# Substitutions in an antibody Fv against a DUF504 domain-containing protein

The target, a DUF504 domain-containing protein from Thermoprotei: MTRKTILGILKEIRYSQVKNKYRIYIKDRMISQGVKVISGEEIAGITQLDQILLVDGTIIPVHRVLRIEADGKVLIDRSTSPGRR

The starting Fv, numbered sequentially along each chain: VH: EVQLVESGGGLVQPGGSLRLSCAASGFTLSNKSMTWVRQAPGKGLEWVSVISISGSTYYADSVKGRFTISRHNSKNTLFLQMNSLRAEDTAVYYCARSLAPNILDVWGQGTTVTVSS VL: DIQMTQSPSSLSASVGDRVTITCRASQSIGHKLNWYQQKPGKAPKLLIFAAGWSNTGAPSRFSGSGSGTDFTLTISSLQPEDFATYYCQQDFSWKSVTFGQGTKLEIK

The two are predicted to dock like this:
């Protein structure tokens, strides 16, 4: 999985007319094996350092992305946690 | 401390109206999708409505045309306007925060609506 | 609508038992299946989302598995505080959400 592939999908989400069909699952660094979920509508932008900017001001590095879905279809999956299959 | 507190429940006659409120604290309500779920006495959970971050609204078929979900961002409060109430609307009403529409990670303790003549 | 059918509707078990609850969707929902715990008089709590990922604060004895139409919630060693009703919920069609009918877990 490349950083460019994930960034490409995030740019697609940012300019999508139907942002709420997207889900982004992210490693929670506060909890071992923790996962957080972000809807496509929560993405406010991509920073100059290629990080995800959320509407609440949170900044998330792209390497934390575990899975991206659109309408239930998995676009990227890097997870090793239960629930992968 | 993320919290949701519902209020506005009560006893109402069939055909009446009631407005439920859900006060949010510990997060900005407009940055998350917000959902109403109800539970009739002794029954399971029933999804009622969702409002997305962009303000798009969706409703269960059982309440379409009678219920309106809305929010007041400066008050950090979610609302459910319930019109043309029926006996089958009797339930505990929960508001909930969605991590993504409709993964419901934070729930209020509920407010009770009783529709009875 | 996507119908969610839980099995069993109720069960009795002892502290220390391994408990399995199943949920079946009327059509494939991928991994879009969440599990909630509800104790009497209390609001539900999210335990598992996306079929198998634990919500923050969910005890590690709870695990979820499955994809498509068949899903399982497992409690590896039942504790006294686990006696509750459990609901599965699909969010595949996020505009039209449905819950299972619930599974009541009682002390034997």
């Amino acid at each position: 999985m490349t950083r460019k592939t994930i960034l490409g999908i995030l740019k697609e989400i940012r300019y999508s007319q139907v942002k709420n069909k997207y889900r982004i699952y992210i490693k929670d660094r506060m909890i071992s094996q923790g996962v957080k979920v972000i809807s496509g509508e929560e993405i406010a932008g991509i920073t100059q350092l290629d990080q995800i900017l959320l509407v609440d001001g949170t900044i998330i590095p792209v390497h934390r992305v575990l899975r991206i879905e659109a309408d239930g279809k998995v676009l990227i999956d890097r997870s090793t946690s239960p629930g992968r299959r | 401390e993320v919290q949701l507190v519902e209020s506005g429940g009560g006893l109402v006659q069939p055909g009446g109206s009631l407005r439920l409120s859900c006060a949010a604290s510990g997060f900005t309500l407009s940055n998350k999708s917000m959902t109403w779920v109800r539970q009739a006495p002794g029954k399971g959970l029933e999804w009622v409505s969702v409002i997305s971050i962009s303000g798009s609204t969706y409703y269960a078929d059982s309440v379409k045309g009678r219920f309106t979900i809305s929010r007041h961002n400066s008050k950090n409060t979610l609302f459910l306007q319930m019109n043309s109430l029926r006996a089958e609307d009797t339930a505990v009403y929960y508001c909930a925060r969605s991590l993504a529409p409709n993964i419901l990670d934070v729930w209020g303790q509920g407010t009770t609506v009783t529709v009875s003549s | 609508d996507i119908q969610m059918t839980q099995s069993p509707s109720s069960l009795s078990a002892s502290v220390g038992d391994r408990v399995t609850i199943t949920c079946r969707a009327s059509q494939s929902i991928g991994h879009k299946l969440n599990w909630y715990q509800q104790k009497p008089g209390k609001a539900p709590k999210l335990l598992i989302f996306a079929a198998g990922w634990s919500n923050t604060g969910a005890p590690s004895r709870f695990s979820g598995s499955g994809s498509g139409t068949d899903f399982t919630l497992t409690i590896s060693s039942l504790q006294p505080e686990d006696f509750a009703t459990y609901y599965c919920q699909q969010d595949f069609s996020w505009k039209s959400v449905t819950f299972g009918q619930g599974t009541k877990l009682e002390i034997k």

All structures and binding changes here are a computer model's predictions, not experimental observations.

## Step 1: light W94A

Problem: Determine whether binding rises after light W94A.

Solution: No, it is predicted to fall, and the starting design remains the template. Light Trp94, in CDR-L3, packs against target Asn20, while the alanine cannot be placed with confidence. A methyl group probably cannot replace the broad indole surface.

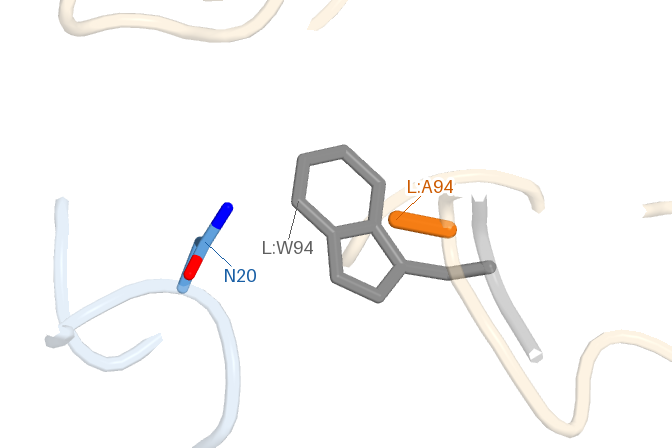
Light W94A near target Asn20, with the old side chain gray, the new one orange and target residues blue. Each close-up shows one of several predicted models, with close polar atoms joined by dashes; the text goes by what most predictions agree on, which may be fewer bonds.

## Step 2: heavy N31F + light H31T

Problem: What's the verdict on heavy N31F + light H31T?

Solution: Favourable: predicted binding improves, and both substitutions enter the template. In CDR-H1, heavy Phe31 meets target Val55 and Asp56 as the asparagine does, but offers the valine more nonpolar surface. In CDR-L1, light His31 rests on target Arg85, whereas threonine only grazes target Arg67 and Glu69. Heavy Ile103 loses contact with target Val37. Either substitution could supply the gain.

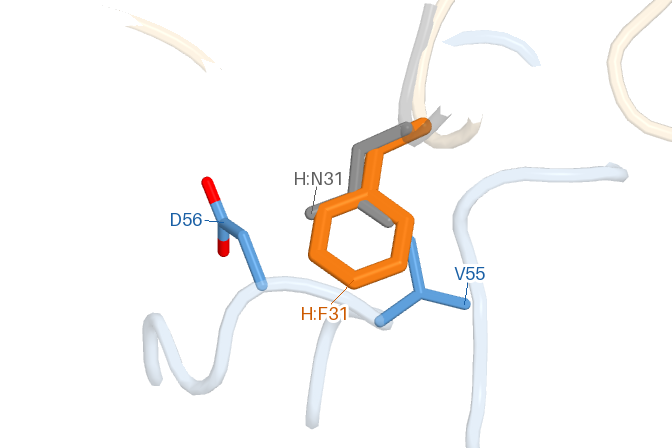
Heavy N31F with target Val55 and Asp56.

## Step 3: light W94T

Problem: Assess whether the light W94T variant is likely to gain or lose affinity.

Solution: Likely to lose affinity, so the template keeps light Trp94. Threonine hardly reaches target Asn20, which the tryptophan lies against. Together with the alanine result, this suggests the position needs a large side chain.

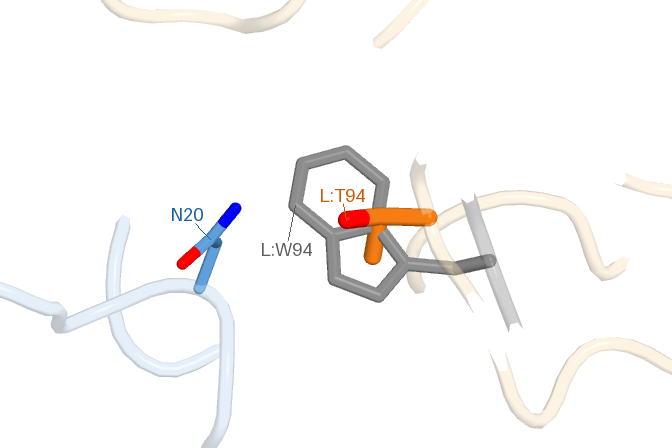
Light W94T with target Asn20.

## Step 4: light K32Q

Problem: Quick sanity check on light K32Q: gain, loss, or wash?

Solution: A predicted gain, and the template adopts it. Light Lys32, in CDR-L1, touches target Gly72 but puts a positive charge near target Arg23. Neutral glutamine packs against that arginine and hydrogen-bonds to the backbone of target Gly72. Relief of the repulsion probably helps, as may the new bond.

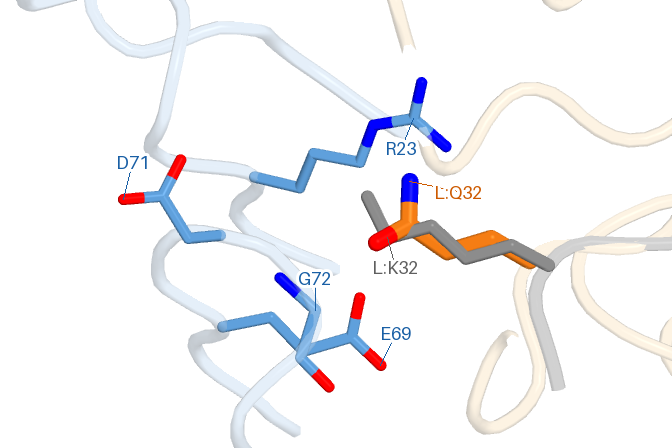
Light K32Q among target Arg23, Glu69, Asp71 and Gly72.

## Step 5: light D91I

Problem: Determine whether binding rises after light D91I.

Solution: No, it falls in the model, and the template stands. Light Asp91, in CDR-L3, forms a salt bridge with target Arg23. Isoleucine offers packing and a backbone hydrogen bond there, but no charge. Light Thr31 and Gln32 also lose hydrogen bonds, to target Glu69 and Gly72. New heavy-chain contacts with target Asn20, Val37 and Ile38 apparently do not compensate.

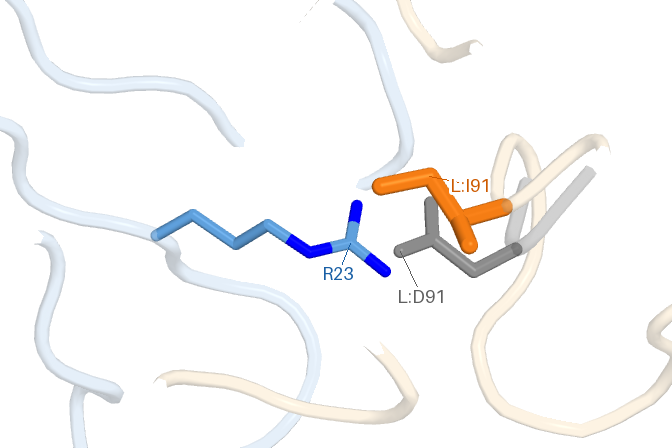
Light D91I with target Arg23.

## Step 6: heavy I53Y + heavy I103Q

Problem: What's the verdict on heavy I53Y + heavy I103Q?

Solution: Unfavourable, with much weaker predicted binding, so neither is kept. Heavy Ile53, in CDR-H2, packs against target Glu41 and Glu42. Tyrosine preserves the packing and backbone hydrogen bond to target Glu41 but trades target Glu42 for Val55. In CDR-H3, heavy Gln103 touches target Arg23 as isoleucine does. The ring may fit poorly, though the polar glutamine could share the blame.

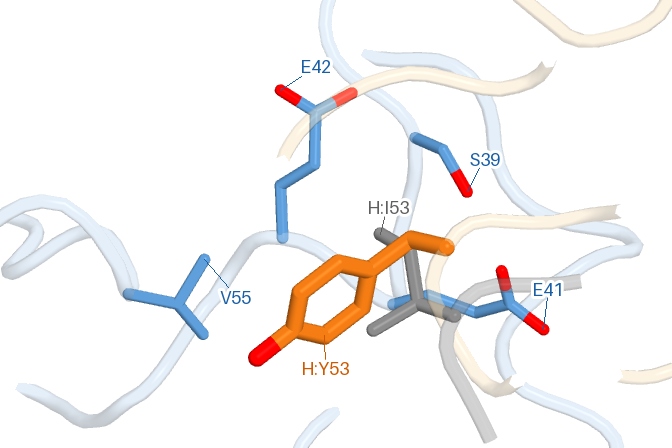
Heavy I53Y with target Ser39, Glu41, Glu42 and Val55.

## Step 7: heavy I53R

Problem: Assess whether the heavy I53R variant is likely to gain or lose affinity.

Solution: Likely to lose a great deal, leaving the template unchanged. Arginine looks attractive beside two target glutamates, yet it forms no salt bridge. Like tyrosine, it holds on to target Glu41 and leaves Glu42 for Val55. Shape seems to matter more here than complementary charge.

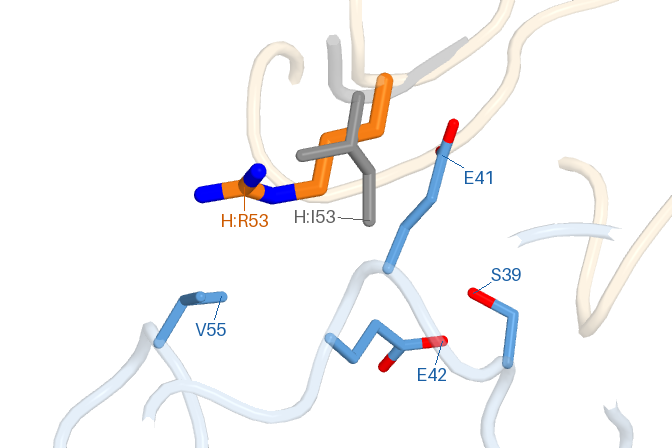
Heavy I53R with target Ser39, Glu41, Glu42 and Val55.

## Step 8: light F49Y + light D91Q

Problem: Quick check on light F49Y + light D91Q: gain, loss, or wash?

Solution: A large predicted loss, and both are dropped. Light Phe49, a framework residue, lies against target Tyr25, Val35 and Val37. Tyrosine swaps the packing on target Val35 for a hydrogen bond to its backbone. Light Gln91 touches target Arg23 and hydrogen-bonds to it and to target Tyr25, but the salt bridge disappears. That missing charge echoes light D91I and is a plausible cause, although the tyrosine may contribute.

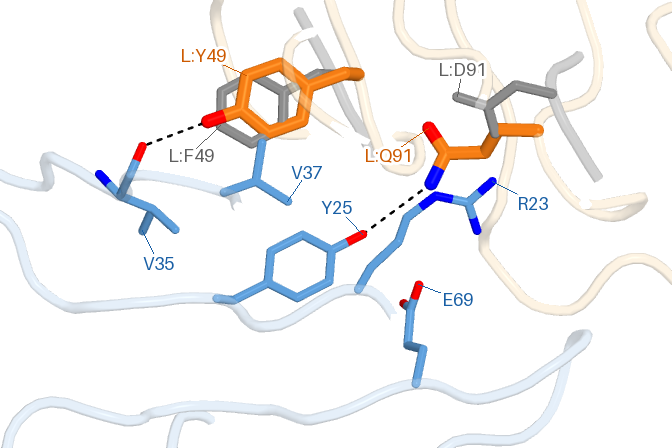
Light F49Y + light D91Q with target Arg23, Tyr25, Val35, Val37 and Glu69.

## Step 9: heavy S54K

Problem: Determine whether binding rises after heavy S54K.

Solution: No, it stays about flat in the model, and the template retains serine. Heavy Ser54, in CDR-H2, hydrogen-bonds to target Glu41. Lysine makes a backbone hydrogen bond and packs against the same glutamate without forming a salt bridge, apparently an even exchange.

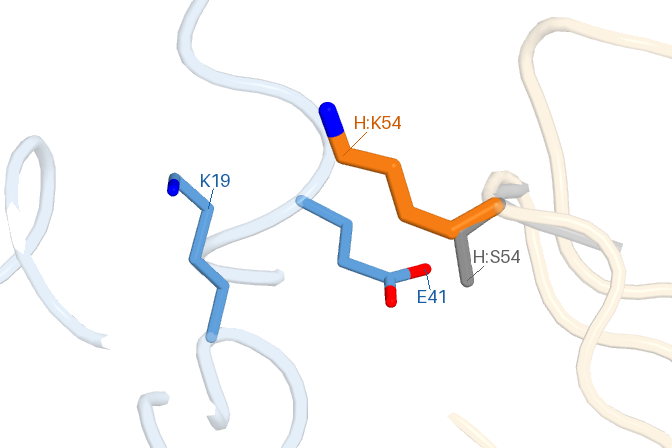
Heavy S54K with target Lys19 and Glu41.

## Step 10: heavy S52Y + heavy L99S

Problem: What's the verdict on heavy S52Y + heavy L99S?

Solution: Favourable: computed binding improves, and the pair joins the template. Heavy position 52, in CDR-H2, only brushes target Asn20 and Glu41 as either residue. In CDR-H3, heavy Leu99 packs against target Val37, while serine just skims target Val37 and Glu42.

The neighbours change more. Heavy Ala100 moves its packing from target Arg23 to Val37 and Ile38, and takes over from heavy Pro101 in making a backbone hydrogen bond to the arginine. Light Thr31 loses its bond to target Glu69. The smaller serine may let CDR-H3 settle better, but neither substitution is tested alone.

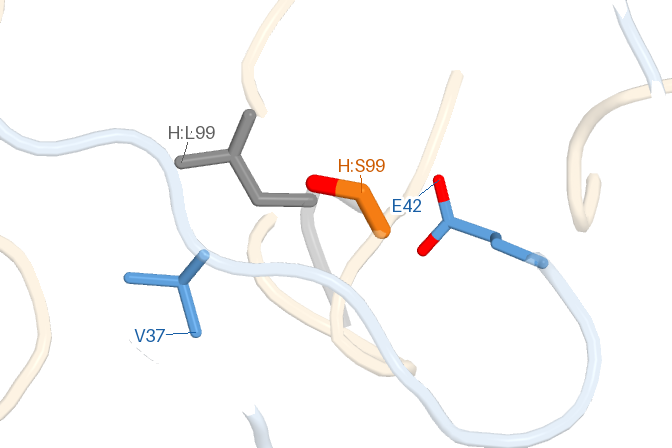
Heavy L99S with target Val37 and Glu42.

## Step 11: light W53L + light F92L

Problem: Assess whether the light W53L + light F92L variant is likely to gain or lose affinity.

Solution: Likely neither; affinity probably holds, and the template stays. In CDR-L2, light Leu53 keeps the tryptophan's contact with target Val35 and adds target Tyr25. In CDR-L3, light Leu92 keeps the phenylalanine's contact with target Asp71 but loses target Gly72. Smaller hydrophobic residues seem adequate, unless opposite effects cancel.

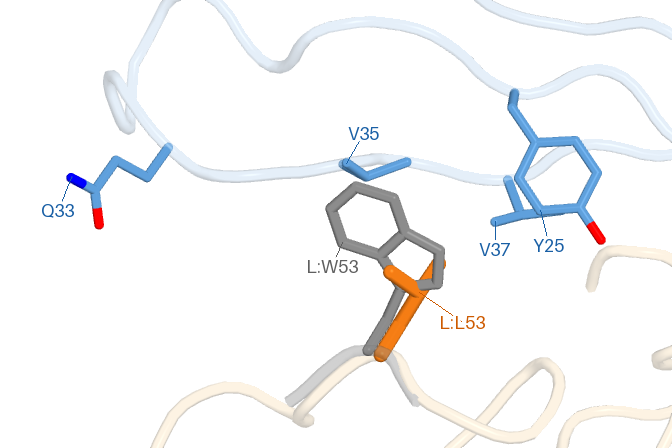
Light W53L with target Tyr25, Gln33, Val35 and Val37.

## Step 12: heavy S54Y + light F92L

Problem: Quick check on heavy S54Y + light F92L: gain, loss, or wash?

Solution: A predicted wash, so neither is adopted. Heavy Tyr54 replaces the serine's hydrogen bonds to target Glu41 with packing. Light Leu92 again touches target Asp71 but not Gly72, and light Thr31 regains its bond to target Glu69. As the lysine result also suggests, heavy position 54 appears tolerant.

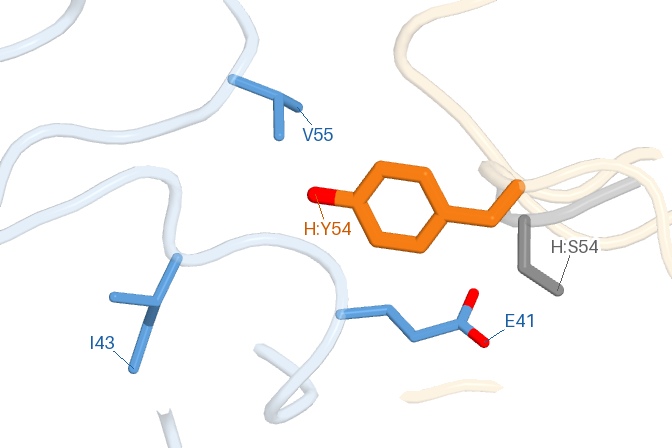
Heavy S54Y with target Glu41, Ile43 and Val55.

## Step 13: heavy I53L + light W53L

Problem: Determine whether binding rises after heavy I53L + light W53L.

Solution: No, it is expected to fall, and the template is unchanged. Heavy Leu53 retains the contacts with target Glu41 and Glu42 and adds Val55. However, heavy Ser54 and Ala100 lose backbone hydrogen bonds to target Glu41 and Glu42, respectively. Light Leu53 adds target Tyr25 to Val35, as in the neutral step 11. Suspicion therefore falls on the heavy substitution, whose different branching may unsettle its neighbours.

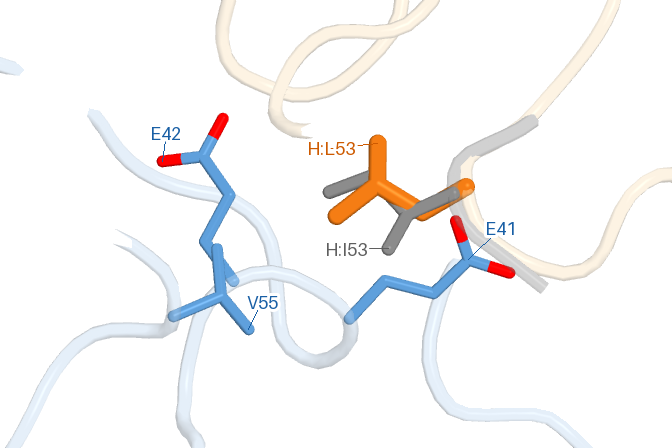
Heavy I53L with target Glu41, Glu42 and Val55.

## Step 14: heavy I103R + light G30T

Problem: What's the verdict on heavy I103R + light G30T?

Solution: Unfavourable, with far weaker modelled binding, and both are discarded. In the template, heavy Ile103 packs against target Arg23 and Val37, and light Gly30, in CDR-L1, lightly touches target Gly72. Neither replacement has a reliable position, so contacts cannot explain the loss. Arginine might repel target Arg23, or threonine might strain a loop that relies on glycine's flexibility.

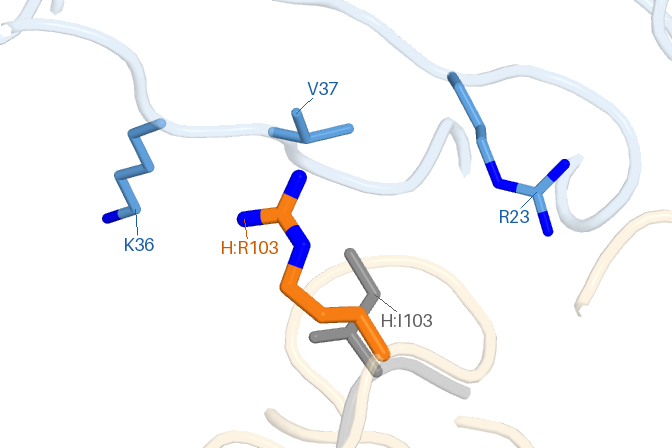
Heavy I103R with target Arg23, Lys36 and Val37.

## Step 15: heavy F31L + light F49Y

Problem: Assess whether the heavy F31L + light F49Y variant is likely to gain or lose affinity.

Solution: Likely to lose affinity, so the template keeps both phenylalanines. Heavy Leu31 still meets target Val55 and Asp56. Light Tyr49 still meets target Val37 and adds a hydrogen bond to the backbone of target Val35. The contacts show no clear cause: leucine may cover less surface, or the hydroxyl may be costly to remove from water.

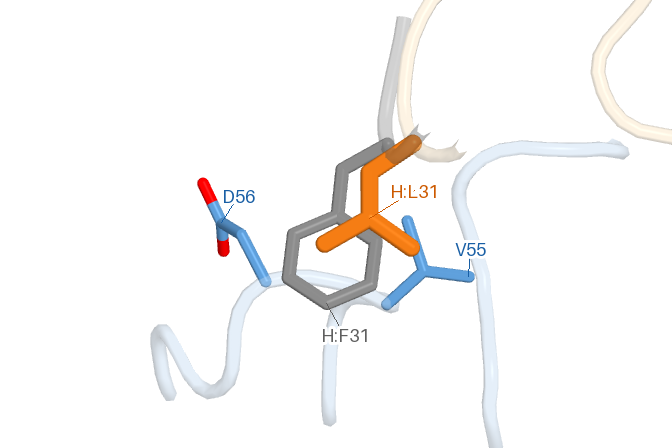
Heavy F31L with target Val55 and Asp56.

## Step 16: heavy I53R

Problem: Quick check on heavy I53R in the current template: gain, loss, or wash?

Solution: A large predicted loss, and heavy Ile53 stays. Arginine keeps the backbone hydrogen bond to target Glu41 but packs against target Val55 instead of either glutamate. Heavy Ala100 also loses its backbone bond to target Glu42. A similar result in two templates points to a poor local fit.

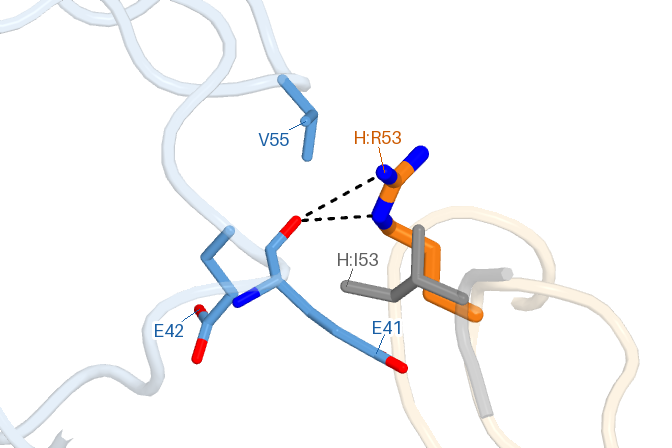
Heavy I53R with target Glu41, Glu42 and Val55.

## Step 17: heavy T57I

Problem: Determine whether binding rises after heavy T57I.

Solution: No, predicted binding stays roughly level, and the template keeps threonine. Neither residue at this CDR-H2 position makes a lasting contact with the target, so the added hydrophobic surface probably has nothing to cover.

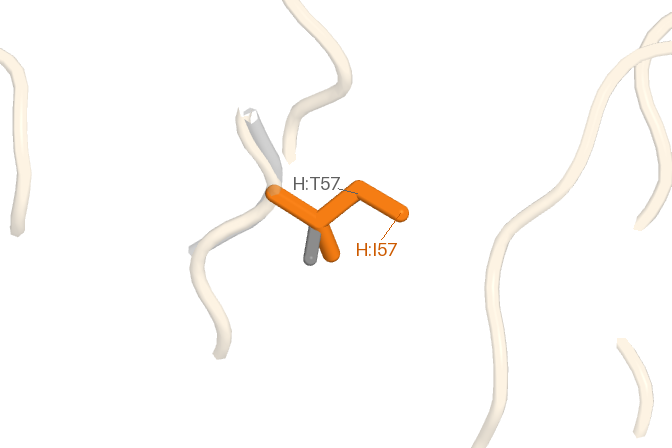
Heavy T57I, with no target residue near enough to draw.

## The final design

The best design is the template from step 10, carrying heavy N31F + S52Y + L99S and light H31T + K32Q. It is predicted to bind far better than the start, with a confidently modelled interface.

Its sequence: VH: EVQLVESGGGLVQPGGSLRLSCAASGFTLSFKSMTWVRQAPGKGLEWVSVIYISGSTYYADSVKGRFTISRHNSKNTLFLQMNSLRAEDTAVYYCARSSAPNILDVWGQGTTVTVSS VL: DIQMTQSPSSLSASVGDRVTITCRASQSIGTQLNWYQQKPGKAPKLLIFAAGWSNTGAPSRFSGSGSGTDFTLTISSLQPEDFATYYCQQDFSWKSVTFGQGTKLEIK

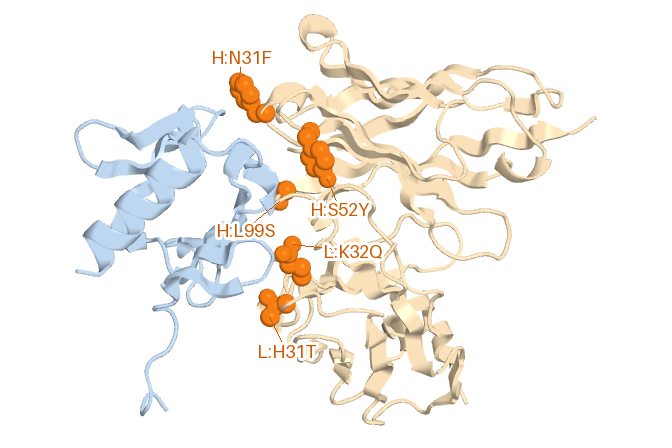
The final complex, with the target pale blue, the binder pale orange and side chains that differ from the start as orange spheres.

## What this target wants from a binder

Around target Arg23, the predictions favour a negative charge at light 91, neutral glutamine at light 32 and hydrophobic isoleucine at heavy 103. Target Glu42 pairs with heavy Lys32, while compact heavy Ile53 fits against target Glu41 and Glu42.

They also favour a large ring at light 94, over target Val18 and Asn20. With less certainty, they prefer phenylalanine at heavy 31, by target Val55, and at light 49, by target Val37. Tyrosine at heavy 52 with serine at heavy 99 is favoured as a pair, accompanied by heavy Ala100 packing against target Val37 and Ile38. Heavy 54 and 57 and light 53 and 92 appear more forgiving.

The predictions argue against removing the charge of light Asp91, placing positive side chains near target Arg23, shrinking light Trp94 or replacing heavy Ile53, even with a residue whose charge complements the target's.